Engineer: The target is a DnaJ domain protein from Eubacteriales, with this sequence: MFCSVKKGKDKYGETYKFYLCERYRDKETGKIKSSDKYIMTLQYIDFTDIKVSIIAKHIKIVLAKREIVSELEQDLIYDKYLDIREKILERERAKEEEERKRQQEEYNQYREYYKSYSSGFSSGTSSINFDDTTKEVAREFIKLGYRAMAKKYHPDITKDNGEKMKSINEIKDKLENIF

The starting design is a 65-residue minibinder: MEKEISPEEFAKLSREERLRYFANLMNDALERNDDDKIEKYAIVRHDVMRKGLTYKEALEKYKAQ

This is the structural model for those sequences.
Amino acid sequence: MFCSVKKGKDKYGETYKFYLCERYRDKETGKIKSSDKYIMTLQYIDFTDIKVSIIAKHIKIVLAKREIVSELEQDLIYDKYLDIREKILERERAKEEEERKRQQEEYNQYREYYKSYSSGFSSGTSSINFDDTTKEVAREFIKLGYRAMAKKYHPDITKDNGEKMKSINEIKDKLENIF
Amino acid sequence: MEKEISPEEFAKLSREERLRYFANLMNDALERNDDDKIEKYAIVRHDVMRKGLTYKEALEKYKAQ
């Protein structure tokens, strides 16, 4: 006995149909036959956005509608769900990493453009003299930039022991001291 | 009602005893509607019984997520 999953599509996207399958030899014909029992259909979001505990309860409910339910059958379905979930989440992490690399490349090109444009500004000076209105706008600019960077490089996301977050905090402190 | 055992005690269990241990924990968590335990035991069991992690490794991996 094993759990099989068939991929398909509907108007909401990819579908995953779960079956419990049993192969046996037919005593009358001697041929290998299969008994496939439909269990449930899951959507892509059931692997990415829905908690495992909710899916585990759903599996319990679906199997309770059957006349005979064994721990082996439940375990086969749990294992198959978790196997597919892991593959999908690995694929999603890979897509996110590719997007980060693409954004970093765009930022690098943008930075090089603005370096050449900003060459007419005084740089490395500690004597920046803004008027009061500009100082207020500059403080808001720094605050909003800090919040965006802290969200992007949160230690829970970057998995770098908070190294980028430490750098972000230092940058904020230095920028606030320019005025 | 079901008691978690130490990784050291788990290591002494046979494969059948390990399967029974996780089944008892999961059934108890489902009866109590304890979502945190249901999720923990589903993931930890899969890591131990299907992916070959030790119980200690699976518990540490779960806590780190």
């Amino acid at each position: 006995m094993f759990c099989s999953v068939k991929k398909g599509k509907d108007k909401y996207g990819e579908t995953y149909k779960f079956y419990l399958c049993e192969r046996y030899r037919d005593k009358e014909t001697g041929k290998i036959k299969s008994s496939d029992k439909y269990i449930m259909t899951l959507q892509y979001i059931d692997f990415t956005d829905i908690k495992v505990s909710i899916i585990a309860k759903h599996i319990k409910i679906v199997l309770a509608k059957r006349e005979i339910v064994s721990e082996l059958e439940q375990d086969l379905i749990y294992d198959k769900y978790l196997d597919i979930r892991e593959k999908i989440l690995e694929r999603e992490r890979a897509k996110e990493e590719e997007e980060r690399k693409r954004q970093q490349e765009e930022y690098n090109q943008y930075r090089e453009y603005y370096k050449s444009y900003s060459s007419g500004f005084s740089s490395g000076t500690s004597s920046i003299n803004f008027d009061d209105t500009t100082k207020e706008v500059a403080r808001e600019f720094i605050k909003l930039g800090y919040r965006a960077m802290a969200k992007k490089y949160h230690p829970d996301i970057t998995k770098d022991n908070g190294e980028k977050m430490k750098s972000i905090n230092e940058i904020k402190d230095k920028l606030e001291n320019i005025f | 009602m079901e008691k978690e055992i130490s990784p050291e005690e788990f290591a002494k269990l046979s494969r059948e005893e390990r399967l029974r241990y996780f089944a008892n924990l999961m059934n108890d968590a489902l009866e109590r509607n304890d979502d945190d335990k249901i999720e923990k035991y589903a993931i930890v069991r899969h890591d131990v019984m299907r992916k070959g992690l030790t119980y200690k490794e699976a518990l540490e991996k779960y806590k780190a997520q």

How does it sit on the target?

Analyst: Its second and third helices lie against a helical surface. Binder Leu30, Asn33, Asp35 and Ile38 gather around target Lys57, while binder Arg20 and Asn27 reach target Glu71. Further along, binder Arg45, His46, Arg50 and Lys51 face an acidic strip formed by target Asp75, Asp79, Asp83 and Glu86. All structures and binding effects here are computed, not measured.

Engineer: The first round changes binder asparagine 33 to tyrosine. What happens?

Analyst: It underperforms the start in silico. Asn33 sits in the loop between the two helices and hydrogen-bonds to target Lys57. The variant has no reliable placement, so it is only an inference that a bulky ring cannot stand in for that compact amide.

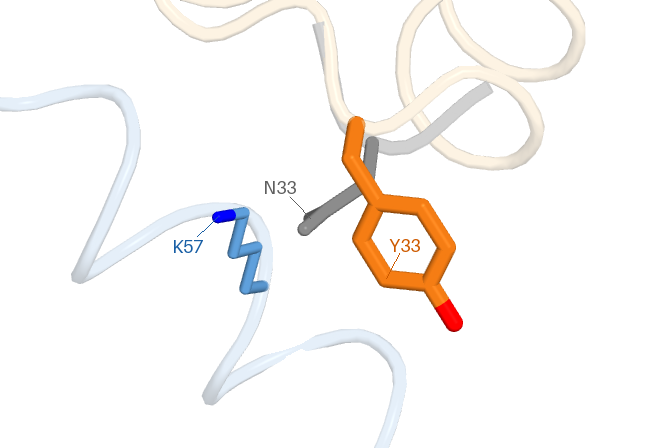
Binder asparagine 33 to tyrosine beside target Lys57, with the old side chain gray, the new one orange and the target blue. These views use one predicted model apiece and draw its polar contacts as dashes; some don't hold up in repeat predictions, and the text doesn't count them.

Engineer: What about arginine 45 to glutamate, in the binder's third helix?

Analyst: Predicted affinity falls, and the start remains the running best. Arg45 rests against target Asp75 and forms salt bridges with it and Asp79. Glutamate would put a negative charge beside both carboxylates, so repulsion is a likely cause, although the resulting pose is uncertain.

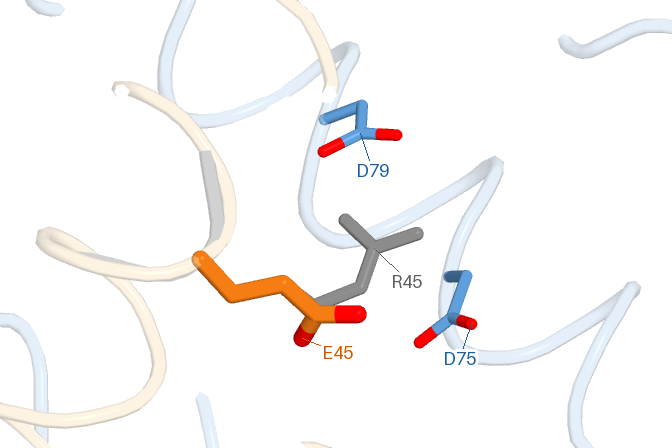
Binder arginine 45 to glutamate, laid onto the earlier pose, with target Asp75 and Asp79.

Engineer: And aspartate 35 to leucine, earlier in that helix?

Analyst: That is a predicted loss against the start. Asp35 lies against target Ser53 and pairs its charge with target Lys57. Leucine is similar in shape but cannot make a salt bridge, which may be why the variant finds no convincing fit.

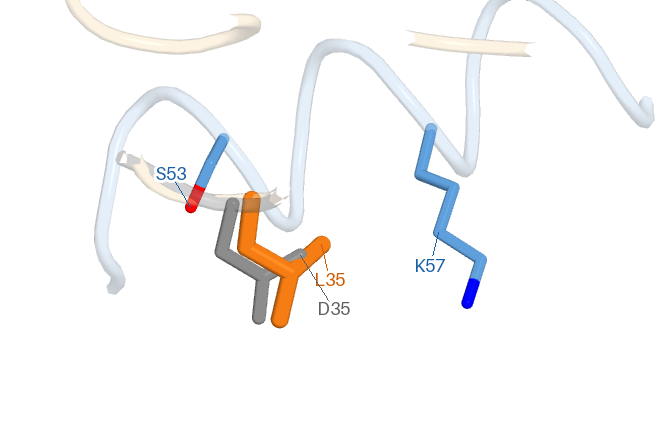
Binder aspartate 35 to leucine, with target Ser53 and Lys57.

Engineer: How does arginine 20 to lysine fare, in the binder's second helix?

Analyst: It comes out ahead in the prediction and becomes the running best, so Lys20 carries forward. Arg20 forms a salt bridge with target Glu71, whereas lysine keeps the positive charge but holds no lasting contact with the target. The contacts do not explain this gain.

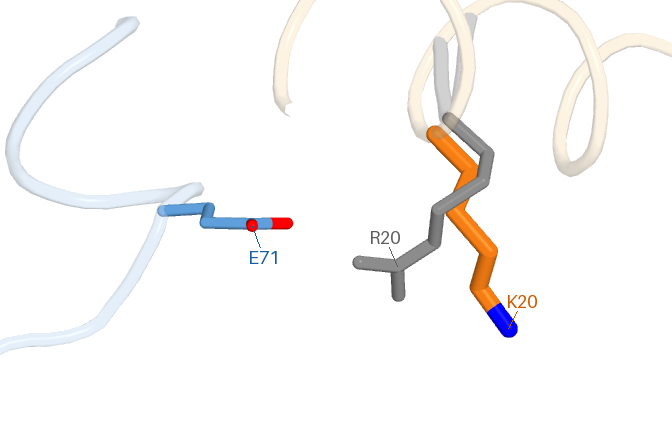
Binder arginine 20 to lysine, with target Glu71.

Engineer: On the same helix, what does leucine 30 to arginine do?

Analyst: It is expected to reduce affinity sharply relative to the running best. Leu30 nestles against target Lys57 and Lys60, whose long carbon stems can offer a nonpolar surface despite their charged tips. Arginine probably brings positive charge too near those tips, and no dependable pose emerges.

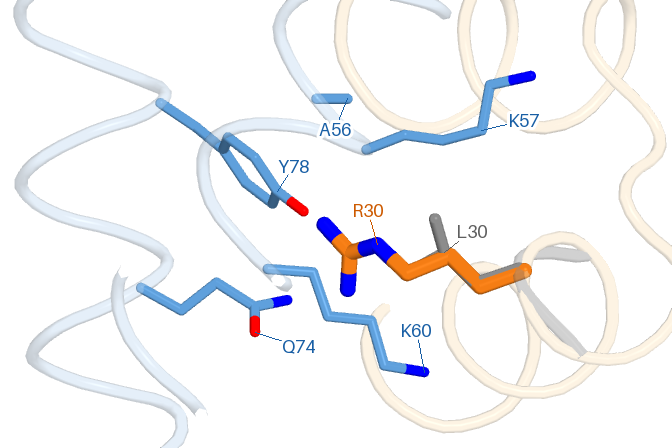
Binder leucine 30 to arginine, overlaid on the earlier pose, with target Ala56, Lys57, Lys60, Gln74 and Tyr78.

Engineer: Back in the binder's loop, what about asparagine 33 to lysine?

Analyst: It comes out far behind in the prediction. The amide that hydrogen-bonds to target Lys57 gives way to a like charge, and the binding arrangement becomes unclear. Taken with the tyrosine swap, this suggests the position suits a short hydrogen-bond acceptor. Asn33 stays.

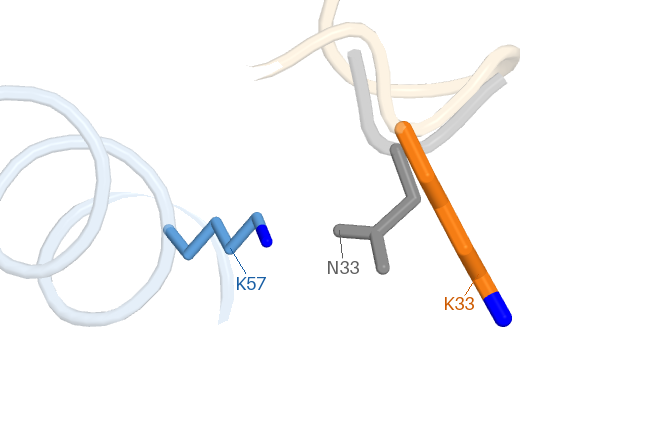
Binder asparagine 33 to lysine, with target Lys57.

Engineer: The next swap is alanine 23 to glutamate, in the binder's second helix.

Analyst: The predicted loss is large, so alanine is retained. Its methyl group sits against target Glu71. The variant cannot be placed with confidence, but a longer, acidic side chain would plausibly both crowd and repel that target glutamate.

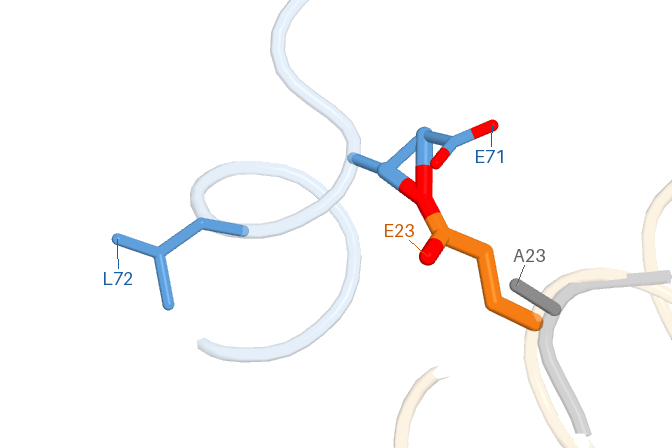
Binder alanine 23 to glutamate, with target Glu71 and Leu72.

Engineer: And methionine 26 to alanine, one turn along?

Analyst: That underperforms the running best by a wide margin in silico. Met26 lays its flexible, nonpolar side chain against target Tyr78. Alanine is probably too short to reach the ring, though there is no trustworthy pose to confirm it.

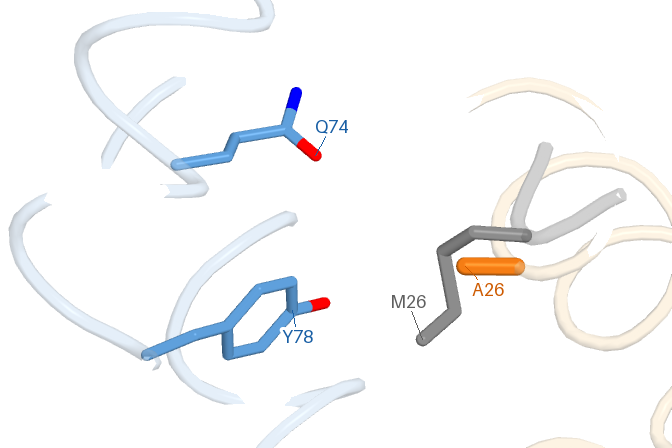
Binder methionine 26 to alanine, with target Gln74 and Tyr78.

Engineer: What comes of glutamate 39 to glycine, in the binder's third helix?

Analyst: Predicted affinity is about level, and the running best keeps Glu39. The glutamate leans on target Val52, while glycine only grazes Val52 and Ser53. Since removing the whole side chain changes so little, that packing seems to contribute little overall.

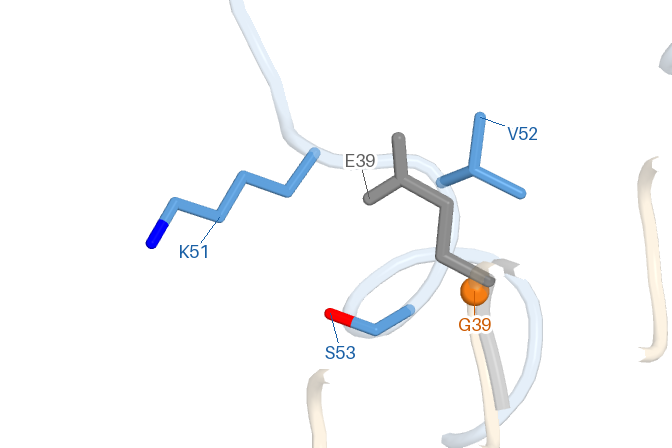
Binder glutamate 39 to glycine, with target Lys51, Val52 and Ser53.

Engineer: At the same position, what about glutamate 39 to lysine?

Analyst: Predicted affinity falls steeply, and the swap is dropped. Glutamate's contact with target Val52 gives way to an unresolved pose. Glycine already tolerates the absence of the acid, so the added positive charge is the likelier problem, perhaps because target Lys51 is nearby. A dispensable side chain is not necessarily open to any replacement.

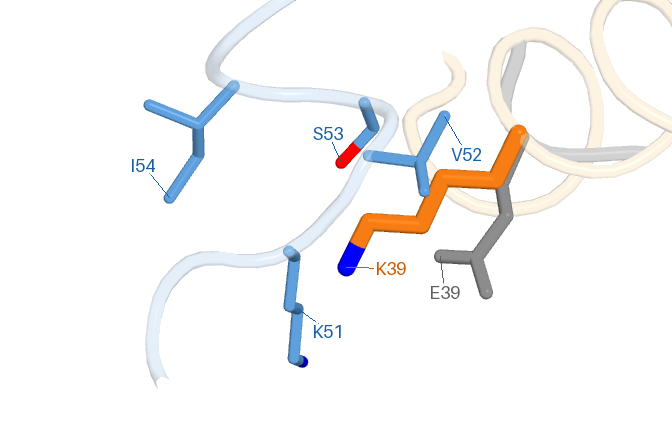
Binder glutamate 39 to lysine, laid onto the earlier pose, with target Lys51, Val52, Ser53 and Ile54.

Engineer: How about binder arginine 45 to glycine?

Analyst: It brings a large predicted loss. Glycine has no side chain to form the salt bridges to target Asp75 and Asp79, and it may also loosen the third helix. Neither it nor glutamate gives a well-defined complex, which suggests that arginine's charge pairing helps anchor the binder. Arg45 remains.

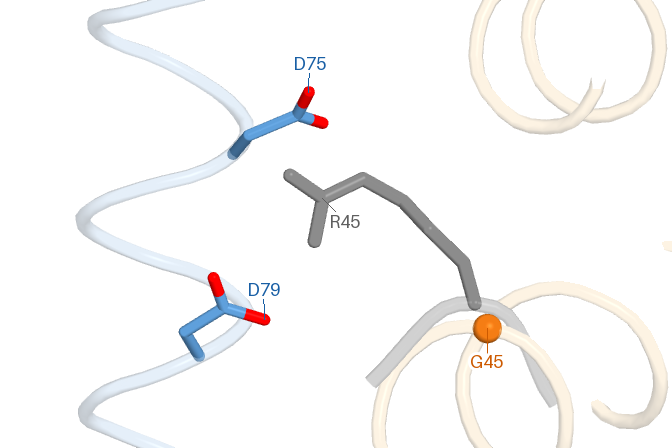
Binder arginine 45 to glycine, with target Asp75 and Asp79.

Engineer: The next round takes binder leucine 30 to phenylalanine.

Analyst: It outperforms the running best in silico, so Phe30 joins Lys20. The ring keeps leucine's contacts with target Lys57 and Lys60 and also reaches Ala56 and Tyr78. It appears to fill this patch more fully without adding charge. Elsewhere, binder His46 gains packing against target Asp83.

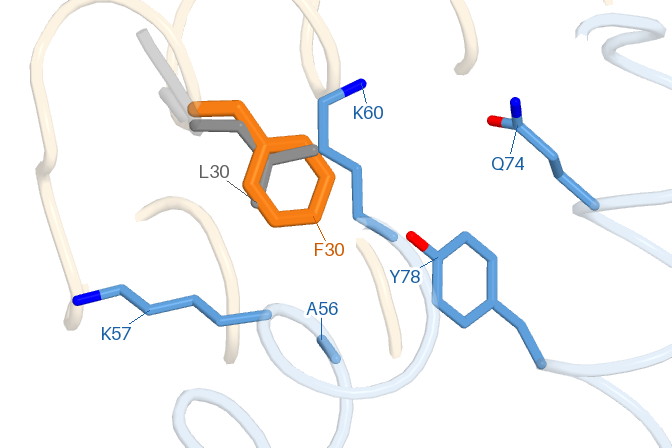
Binder leucine 30 to phenylalanine, with target Ala56, Lys57, Lys60, Gln74 and Tyr78.

Engineer: What does alanine 42 to isoleucine do, in the binder's third helix?

Analyst: It is expected to enhance affinity, and it enters the running best. Ala42 only brushes target Val52 and Leu82, whereas isoleucine settles against target Tyr78 and Leu82. The larger, branched side chain probably fills a hydrophobic gap. Binder His46 also gains a hydrogen bond to target Asp79 and loses its packing against Asp83, so the benefit may not be entirely local.

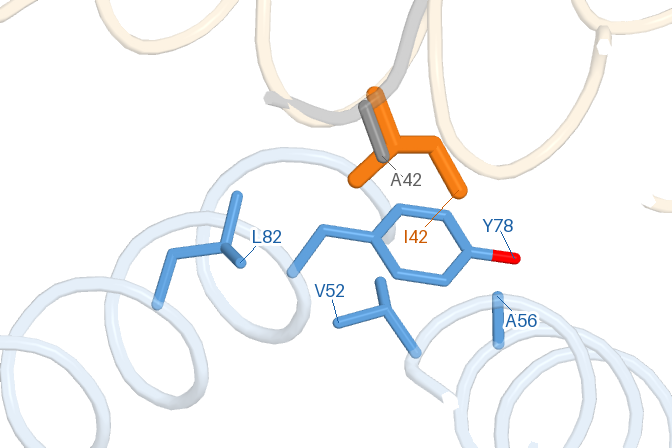
Binder alanine 42 to isoleucine, with target Val52, Ala56, Tyr78 and Leu82.

Engineer: And arginine 15 to tyrosine, early in the binder's second helix?

Analyst: The prediction is essentially unchanged, so Arg15 stays. Neither side chain keeps in contact with the target, which fits a position outside the interface.

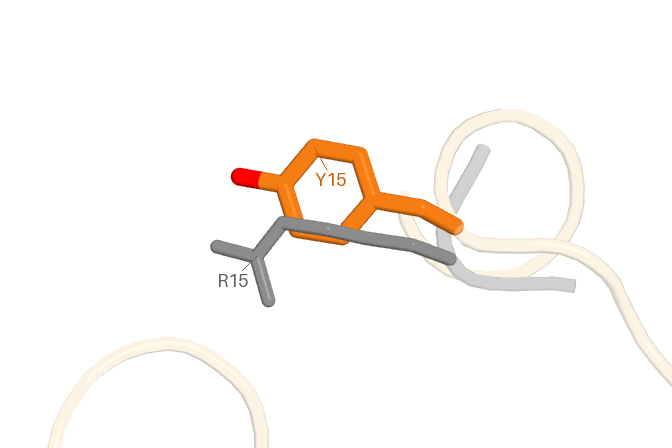
Binder arginine 15 to tyrosine, with no target residue close enough to draw.

Engineer: What about binder phenylalanine 30 to tyrosine?

Analyst: It comes out behind the running best in the prediction. Tyrosine still lies against target Lys57 and Lys60 and makes a hydrogen bond to target Tyr78, but the packing against Ala56 and Tyr78 is gone. Accommodating the hydroxyl may shift the ring, and the new bond apparently does not repay the lost fit.

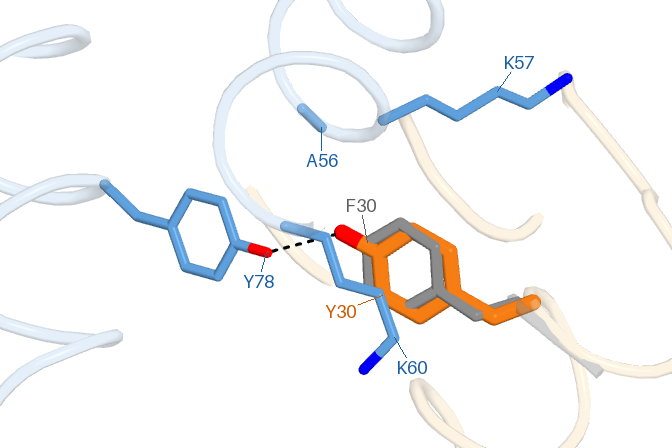
Binder phenylalanine 30 to tyrosine, with target Ala56, Lys57, Lys60 and Tyr78.

Engineer: Which design is best overall?

Analyst: The one combining arginine 20 to lysine, leucine 30 to phenylalanine and alanine 42 to isoleucine. It comes out far ahead of the start in the prediction, with a confidently modelled interface.

Its sequence is: MEKEISPEEFAKLSREERLKYFANLMNDAFERNDDDKIEKYIIVRHDVMRKGLTYKEALEKYKAQ

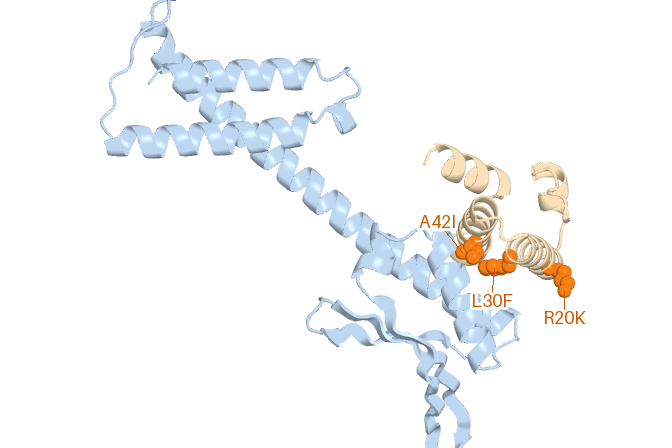
The whole final complex, with the target pale blue, the binder pale orange and the side chains that differ from the start as orange spheres.

Engineer: So what does this target want from a binder?

Analyst: The predictions favor a well-filled nonpolar center flanked by complementary charges. Binder Met26, Phe30 and Ile42 all meet target Tyr78, supplying a long hydrophobic chain, an aromatic ring without a hydroxyl and a branched aliphatic group. On one side, target Lys57 is best served by a compact amide at binder position 33 and an acid at 35, with binder Ile38 packed alongside. On the other, the acidic strip favors arginine at 45. Binder His46, Arg50 and Lys51 also engage that strip, though no swap tests them or Ile38. Lysine is preferred to arginine at 20, for reasons that remain unclear.

The predictions argue against positive charge at binder positions 30, 33 and 39, all near target lysines, and against negative charge at 23 and 45, which face target acids. They also disfavor trimming away Met26 or Arg45, or trading the polar partners of target Lys57 for aromatic or greasy side chains.